# Side-chain replacements in a minibinder against YceD

The target is the large ribosomal RNA subunit accumulation protein YceD from Alcaligenaceae.

Target sequence: MSNPVMDEHQNDGGSDGGNRRDGTGPGINPSSMDVFEFMRLGRLAQGRVGLGRFLRLMQDLPEQPAGEQGEVSWEAQGERGARGEQLLRLRIQAAPRVTCQRCLGAFAWPVDAEVLLQPVLNEAELDQDLPQEEEDVDADLPERVLGSRRFDLLAQIEDELILSIPYVPRHPVCPDGRGGDDAEDAPAPKRPSPFGVLAQLQRKDPADE

Starting binder sequence: PRALIRHYMRLLLGLMRLYRPDPDLSEAEAREAAAETLRKVNAGRKPEYGRLSDAEIDALVDGMFRRPWEEFPR

Co-folded model of the target and the binder:
Amino acid sequence: MSNPVMDEHQNDGGSDGGNRRDGTGPGINPSSMDVFEFMRLGRLAQGRVGLGRFLRLMQDLPEQPAGEQGEVSWEAQGERGARGEQLLRLRIQAAPRVTCQRCLGAFAWPVDAEVLLQPVLNEAELDQDLPQEEEDVDADLPERVLGSRRFDLLAQIEDELILSIPYVPRHPVCPDGRGGDDAEDAPAPKRPSPFGVLAQLQRKDPADE
Amino acid sequence: PRALIRHYMRLLLGLMRLYRPDPDLSEAEAREAAAETLRKVNAGRKPEYGRLSDAEIDALVDGMFRRPWEEFPR
């Protein structure tokens, strides 16, 4: 269980951090970056990465298209918060195909997520100034994460994609008409939920014994 | 330990805010989905950053769902 594939396979930087068009110097390695330096310098980086790179995400997804439709676009920017704290803004755009749980057909689920991270030096800082009650948790507060000089931004992106894709995805109206007994007023789907949840655990054969 | 639990409680509250508007998602389905989503996120954490067990994740979810749906914020 302590066997992250990325550490073992010596990733050769499948993503280069999007340094071609913005007059950049060297790109960053989004799977291993010095996030504190990135924030301190107020840097901006962007890139694309294939959805197939995200092994945890892909466990429950169908095969993704080739080319840009099967890629995740990400943008990371170091910035300062209102209290001067160092923050990392991460924007993620993708349209992963998901399997409709009503008709079993695949369709694109658009994701456009933005998360504000506050990488911190150690676990003690993760707890500082957190709300004491659960209902006081504010989604607008920066998310404190443990930072490092080898910060894995791709893992953060994968987590956000997992949290954004429905567990029980369904067309608003399936192409075969199911679920949409109102097919006569089935305009373009209002919007798929950008958030997915896993409602159906994998079947498991409890081999028992 | 406490910081990781607070982190997962924050994620769980976010999940509830997104699940509650979905009229096709029952409370039982939302509970199962929240548990699976958090277990998947937890499994991707590097060991040096700490993890909860799947049972600890399930306990957090079960604790959250002892409250009625109506008490979760929109």

All structures and binding outcomes here are computed predictions, not measurements.

## p.Leu13Lys/p.Ala33Leu

In the starting design, the initial baseline, Leu13 in helix 1 touches target Glu134, and Ala33 in helix 2 touches target Tyr167. The binder bearing p.Leu13Lys/p.Ala33Leu is predicted to engage YceD less tightly than the baseline does. No reliable pose emerges, and neither replacement can be blamed individually.

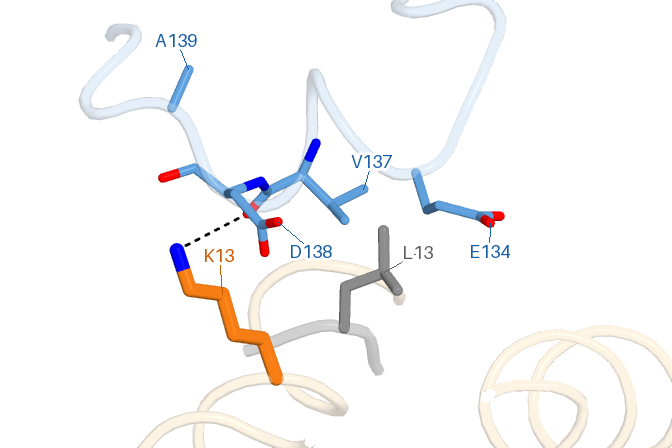
Replacement p.Leu13Lys near target Glu134 and Val137, with the old side chain gray, the new one orange and target residues blue. In every panel, a dashed line is a polar contact in that particular model; only those that persist from model to model count as bonds in the text.

## p.Met9Tyr

The p.Met9Tyr variant alters a helix 1 residue with no stable target contact. It is predicted to bind about as strongly as the baseline, which stands. Tyr9 grazes target Glu135, probably too lightly to matter, and the pose shifts, pairing binder Arg10 with target Glu143.

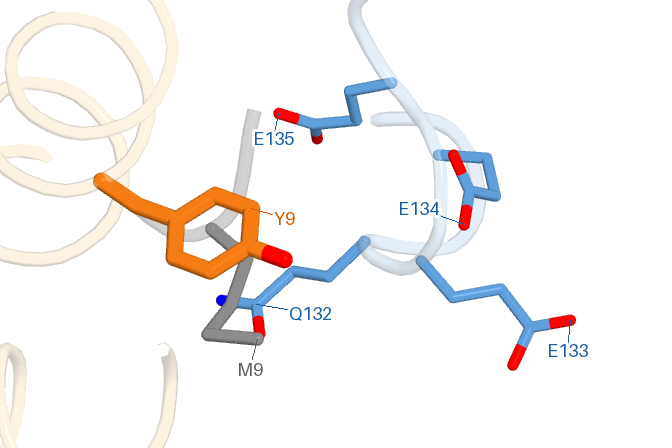
Replacement p.Met9Tyr near target Glu134 and Glu135.

## p.Met9Tyr/p.Glu71Arg

Neither Met9 nor the binder's loop residue Glu71 touches YceD consistently. The computed outcome of replacing both is a loss, with no dependable pose. Since Tyr9 alone is neutral, Arg71 is the likely cause, though contacts do not explain why.

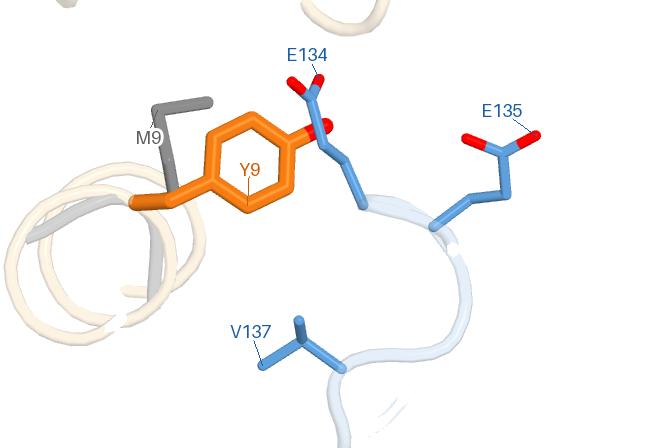
Replacement p.Met9Tyr, overlaid on the baseline pose, near target Glu134 and Glu135.

## p.His7Ala/p.Tyr19Ile

In helix 1, His7 hydrogen-bonds to target Glu143, while Tyr19 has no regular partner. With both replaced, the binder is modelled to engage about as tightly as the baseline, which is kept. Ala7 only brushes target Glu143 and Arg144; the binder adopts a different pose, perhaps offsetting the lost bond.

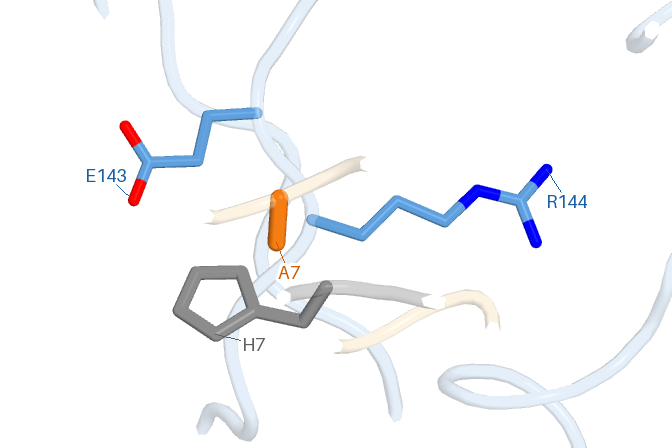
Replacement p.His7Ala near target Glu143 and Arg144.

## p.Met9Tyr/p.Val41Ile

This variant combines Tyr9 with a replacement of Val41, which rests on target Leu163 from helix 2. It is predicted to be the far stronger binder and becomes the baseline. In a shifted pose, Ile41 reaches target Asp159, Ile162 and Leu163, while Tyr9 skims target Glu134. As Tyr9 alone is neutral, the gain probably comes from isoleucine's extra carbon filling out this largely hydrophobic site.

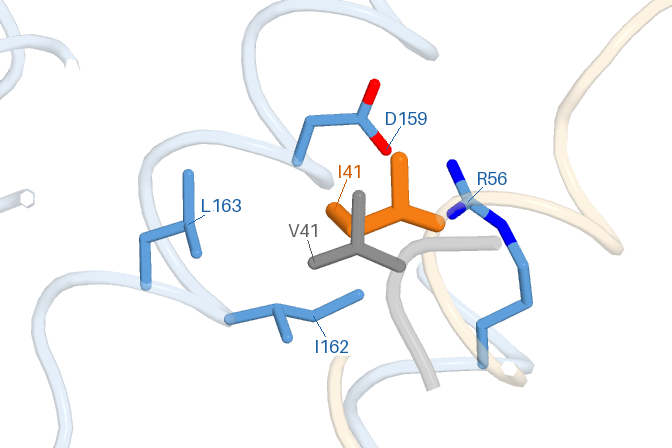
Replacement p.Val41Ile near target Asp159, Ile162 and Leu163.

## p.Lys40Leu/p.Ala55Glu

Lys40 in helix 2 forms a salt bridge with target Asp60, a backbone hydrogen bond to target Arg56 and a contact with target Ile162. Ala55 in helix 3 has no lasting contact. The predicted outcome of replacing both is a large loss. Without a credible pose, the cause cannot be traced to either replacement.

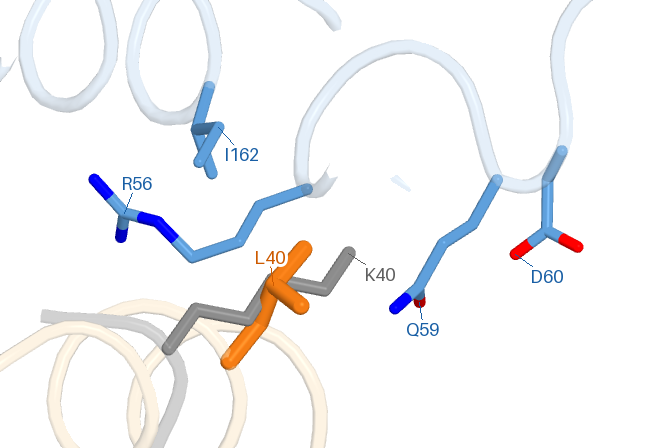
Replacement p.Lys40Leu near target Arg56, Asp60 and Ile162.

## p.His7Arg/p.Pro68Tyr

Binder His7 now lies against target Leu126 and Phe195, while Pro68, in a binder loop, has no stable partner. The binder bearing both replacements is predicted to engage much less tightly than the baseline. In a different pose, Arg7 forms salt bridges with target Glu143 and Asp159, and Tyr68 lies along the target's Arg191 to Val197 stretch. These new contacts may come at the cost of a poorer overall fit.

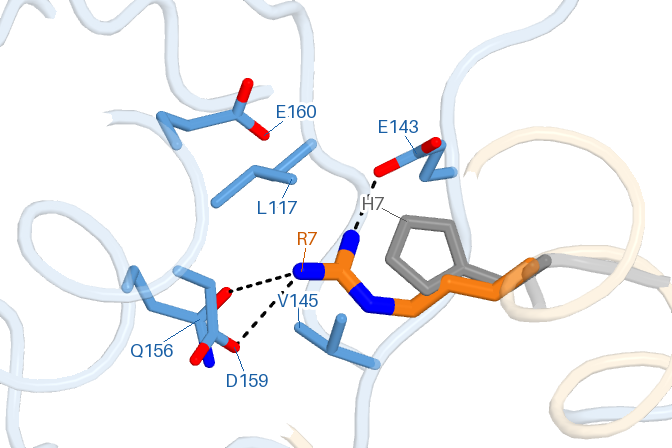
Replacement p.His7Arg near target Glu143 and Asp159, with the old binder overlaid on the new pose.

## p.Leu25Phe/p.Lys40Phe

This variant replaces loop residue Leu25, which brushes target Val168, and Lys40, the partner of target Arg56, Asp60 and Ile162. It is computed to be a much weaker binder than the baseline and has no reliable pose. Either ring might crowd the interface, but the trial does not separate them.

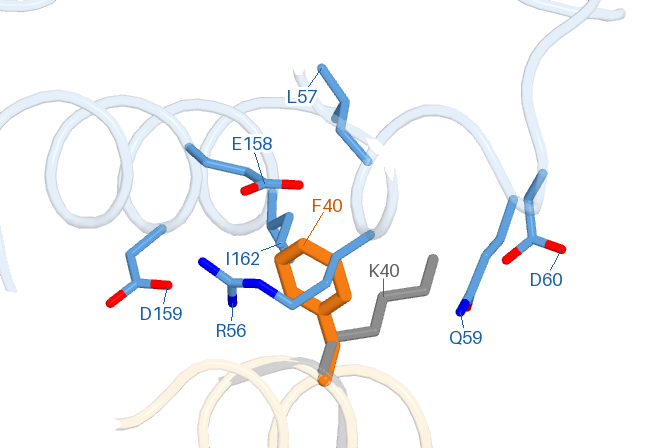
Replacement p.Lys40Phe, overlaid on the baseline pose, near target Arg56, Asp60 and Ile162.

## p.Pro68Tyr/p.Glu71Arg

Neither of these binder loop residues holds a steady contact with YceD. The predicted outcome of replacing them is a large loss, with no trustworthy pose to explain it. Each replacement has appeared in an earlier unfavorable pair, suggesting that this loop matters indirectly.

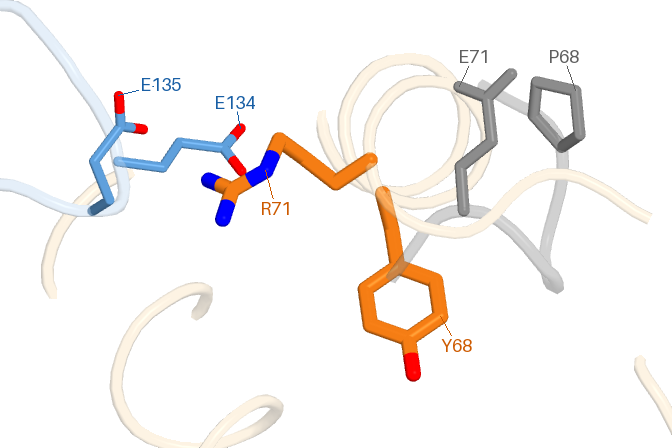
Replacements p.Pro68Tyr/p.Glu71Arg, overlaid on the baseline pose, with target Glu134 and Glu135.

## p.His7Arg/p.Gly14Arg

In helix 1, His7 touches target Leu126 and Phe195, and Gly14 just reaches target Pro194. The binder bearing both arginines is predicted to engage more tightly and becomes the baseline. The pose shifts, with salt bridges from Arg7 to target Glu143 and Asp159 and from Arg14 to target Glu160. Two positive charges on one helical face plausibly complement this acidic patch, although neither is tested alone.

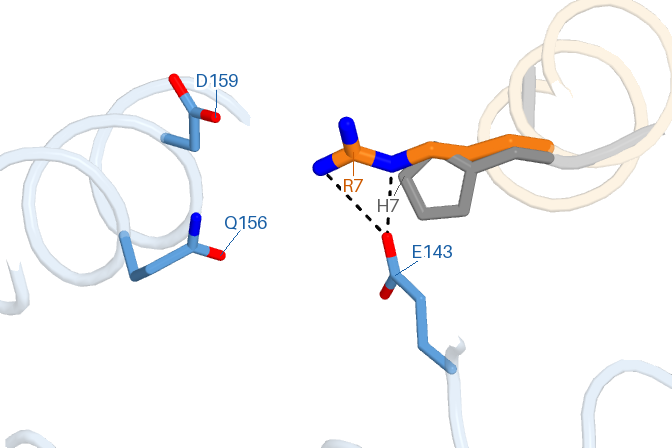
Replacement p.His7Arg near target Glu143, Gln156 and Asp159, with the old binder overlaid on the new pose.

## p.Lys40Leu

This variant changes only Lys40, still in contact with target Arg56, Asp60 and Ile162. Its predicted binding is neither clearly stronger nor weaker, so the baseline keeps lysine. Leu40 loses the salt bridge but retains the backbone bond and rests against target Arg56 and Ile162. The charge thus seems dispensable, and the earlier loss with p.Lys40Leu/p.Ala55Glu may reflect Glu55 or the different baseline.

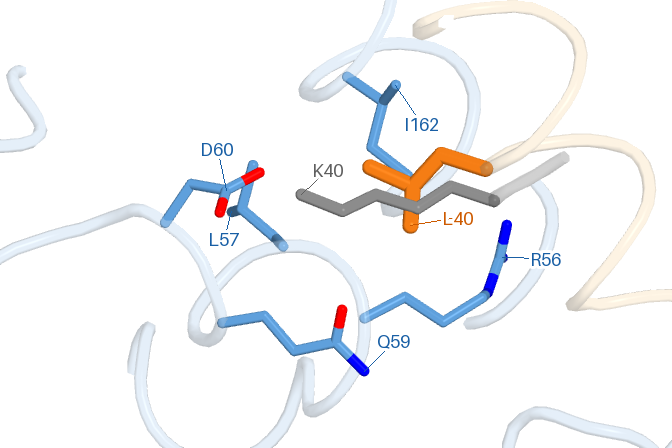
Replacement p.Lys40Leu beside target Arg56, Asp60 and Ile162.

## p.Arg7Tyr/p.Lys46Pro

Arg7 pairs with target Glu143 and Asp159, whereas binder loop residue Lys46 has no consistent contact. The computed outcome of replacing both is a loss. In a shifted pose, Tyr7 still touches target Glu143 but cannot form salt bridges, and Pro46 finds no partner. The missing charge may be responsible, though proline could also strain the loop.

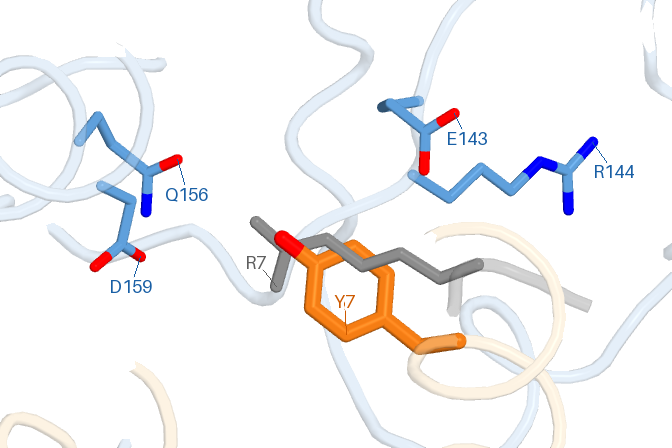
Replacement p.Arg7Tyr near target Glu143 and Asp159.

## p.Ile5Phe

Ile5 in helix 1 makes glancing contact with target Glu134. The binder bearing p.Ile5Phe is expected to engage less tightly than the baseline. Phe5 gains no stable contact, and the pose shifts, breaking the bridge between binder Arg7 and target Glu143. The cost therefore appears indirect.

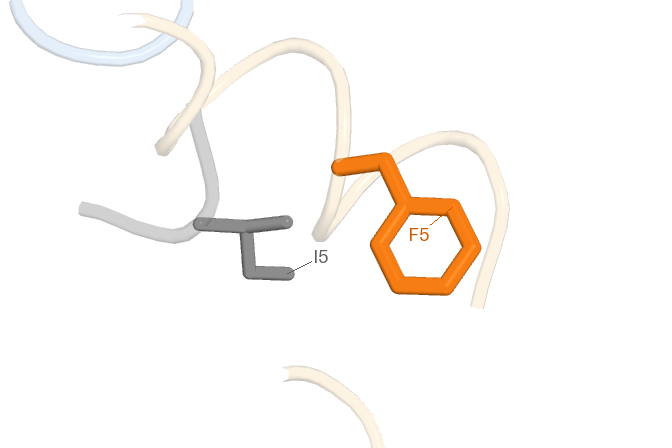
Replacement p.Ile5Phe, with the old binder overlaid on the new pose and no target residue close enough to draw.

## p.Arg10Tyr

This variant replaces Arg10 in helix 1, which touches target Val137, Ala139 and Glu143 and hydrogen-bonds to the target backbone at Ala139 and Leu141. It is predicted to be the stronger binder and becomes the baseline. As the pose shifts, Tyr10 settles among target Leu130, Pro131, Val137, Leu141 and Glu143, hydrogen-bonding to the backbone of target Asp138. The ring probably suits this loop's nonpolar residues, while the hydroxyl preserves a polar anchor.

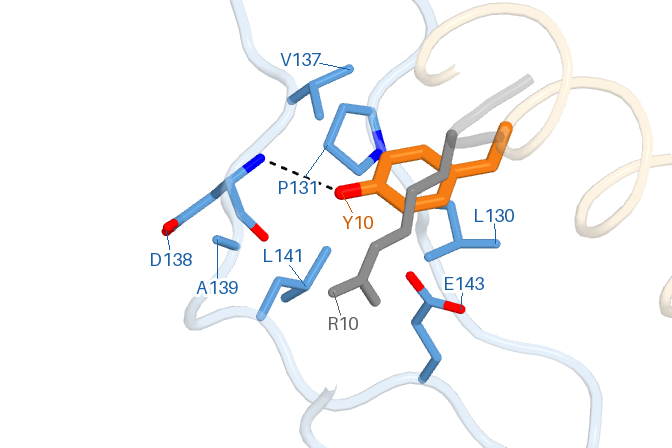
Replacement p.Arg10Tyr near target Leu130, Pro131, Val137 and Leu141.

## p.Leu13Lys

Binder Leu13 now lies along target Gln132, Glu133 and Glu134. The predicted outcome of p.Leu13Lys is a large loss. In a shifted pose, Lys13 touches target Val137 and hydrogen-bonds to the target backbone at Glu135 and Val137, but forms no salt bridge. Binder Arg6 also loses its bridge to target Asp127. Despite the acidic surroundings, leucine's packing seems more valuable than charge, consistent with the first trial.

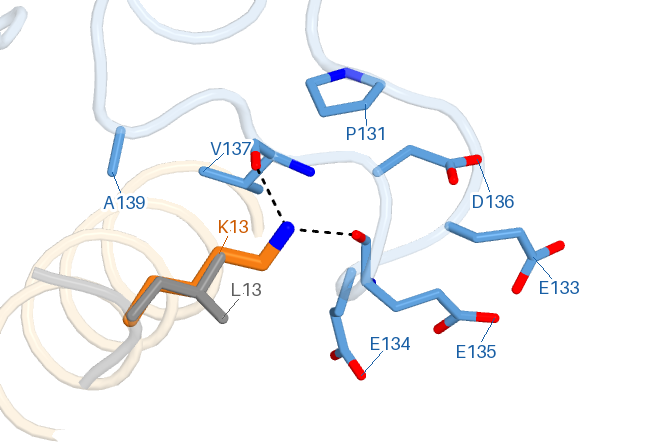
Replacement p.Leu13Lys near target Glu134, Glu135 and Val137.

## The design carrying p.His7Arg/p.Met9Tyr/p.Arg10Tyr/p.Gly14Arg/p.Val41Ile

The best design overall carries these replacements and is predicted, with a confidently modelled interface, to bind far more strongly than the starting design.

Final binder sequence: PRALIRRYYYLLLRLMRLYRPDPDLSEAEAREAAAETLRKINAGRKPEYGRLSDAEIDALVDGMFRRPWEEFPR

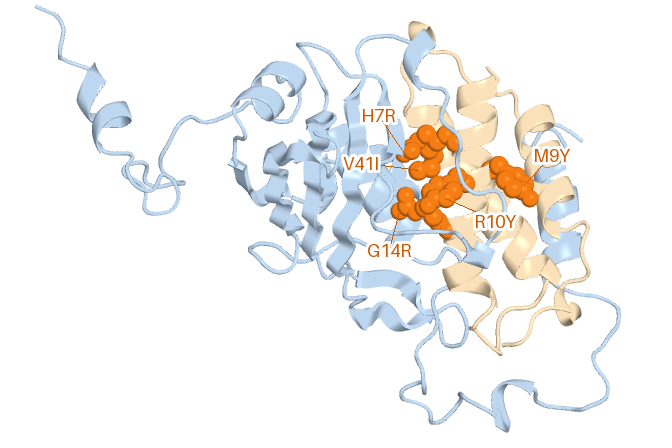
The final complex, with the target pale blue, the binder pale orange and side chains that differ from the start as orange spheres.

Against YceD, the predictions favor a helix 1 that combines charge with packing. Arginines at binder positions 7 and 14 meet target Glu143 and Glu160, while tyrosine at 10 and leucine at 13 fit the target stretch from Leu130 to Leu141. In helix 2, they favor isoleucine at 41 against target Ile162 and Leu163, whereas position 40 accepts either lysine or leucine.

Positive charge appears useful only in particular places: the predictions disfavor lysine at binder position 13 and probably arginine at 71. They also disfavor phenylalanine at 5 and, less certainly because these occur only in pairs, tyrosine at 7 or 68, phenylalanine at 25 or 40, proline at 46 and glutamate at 55.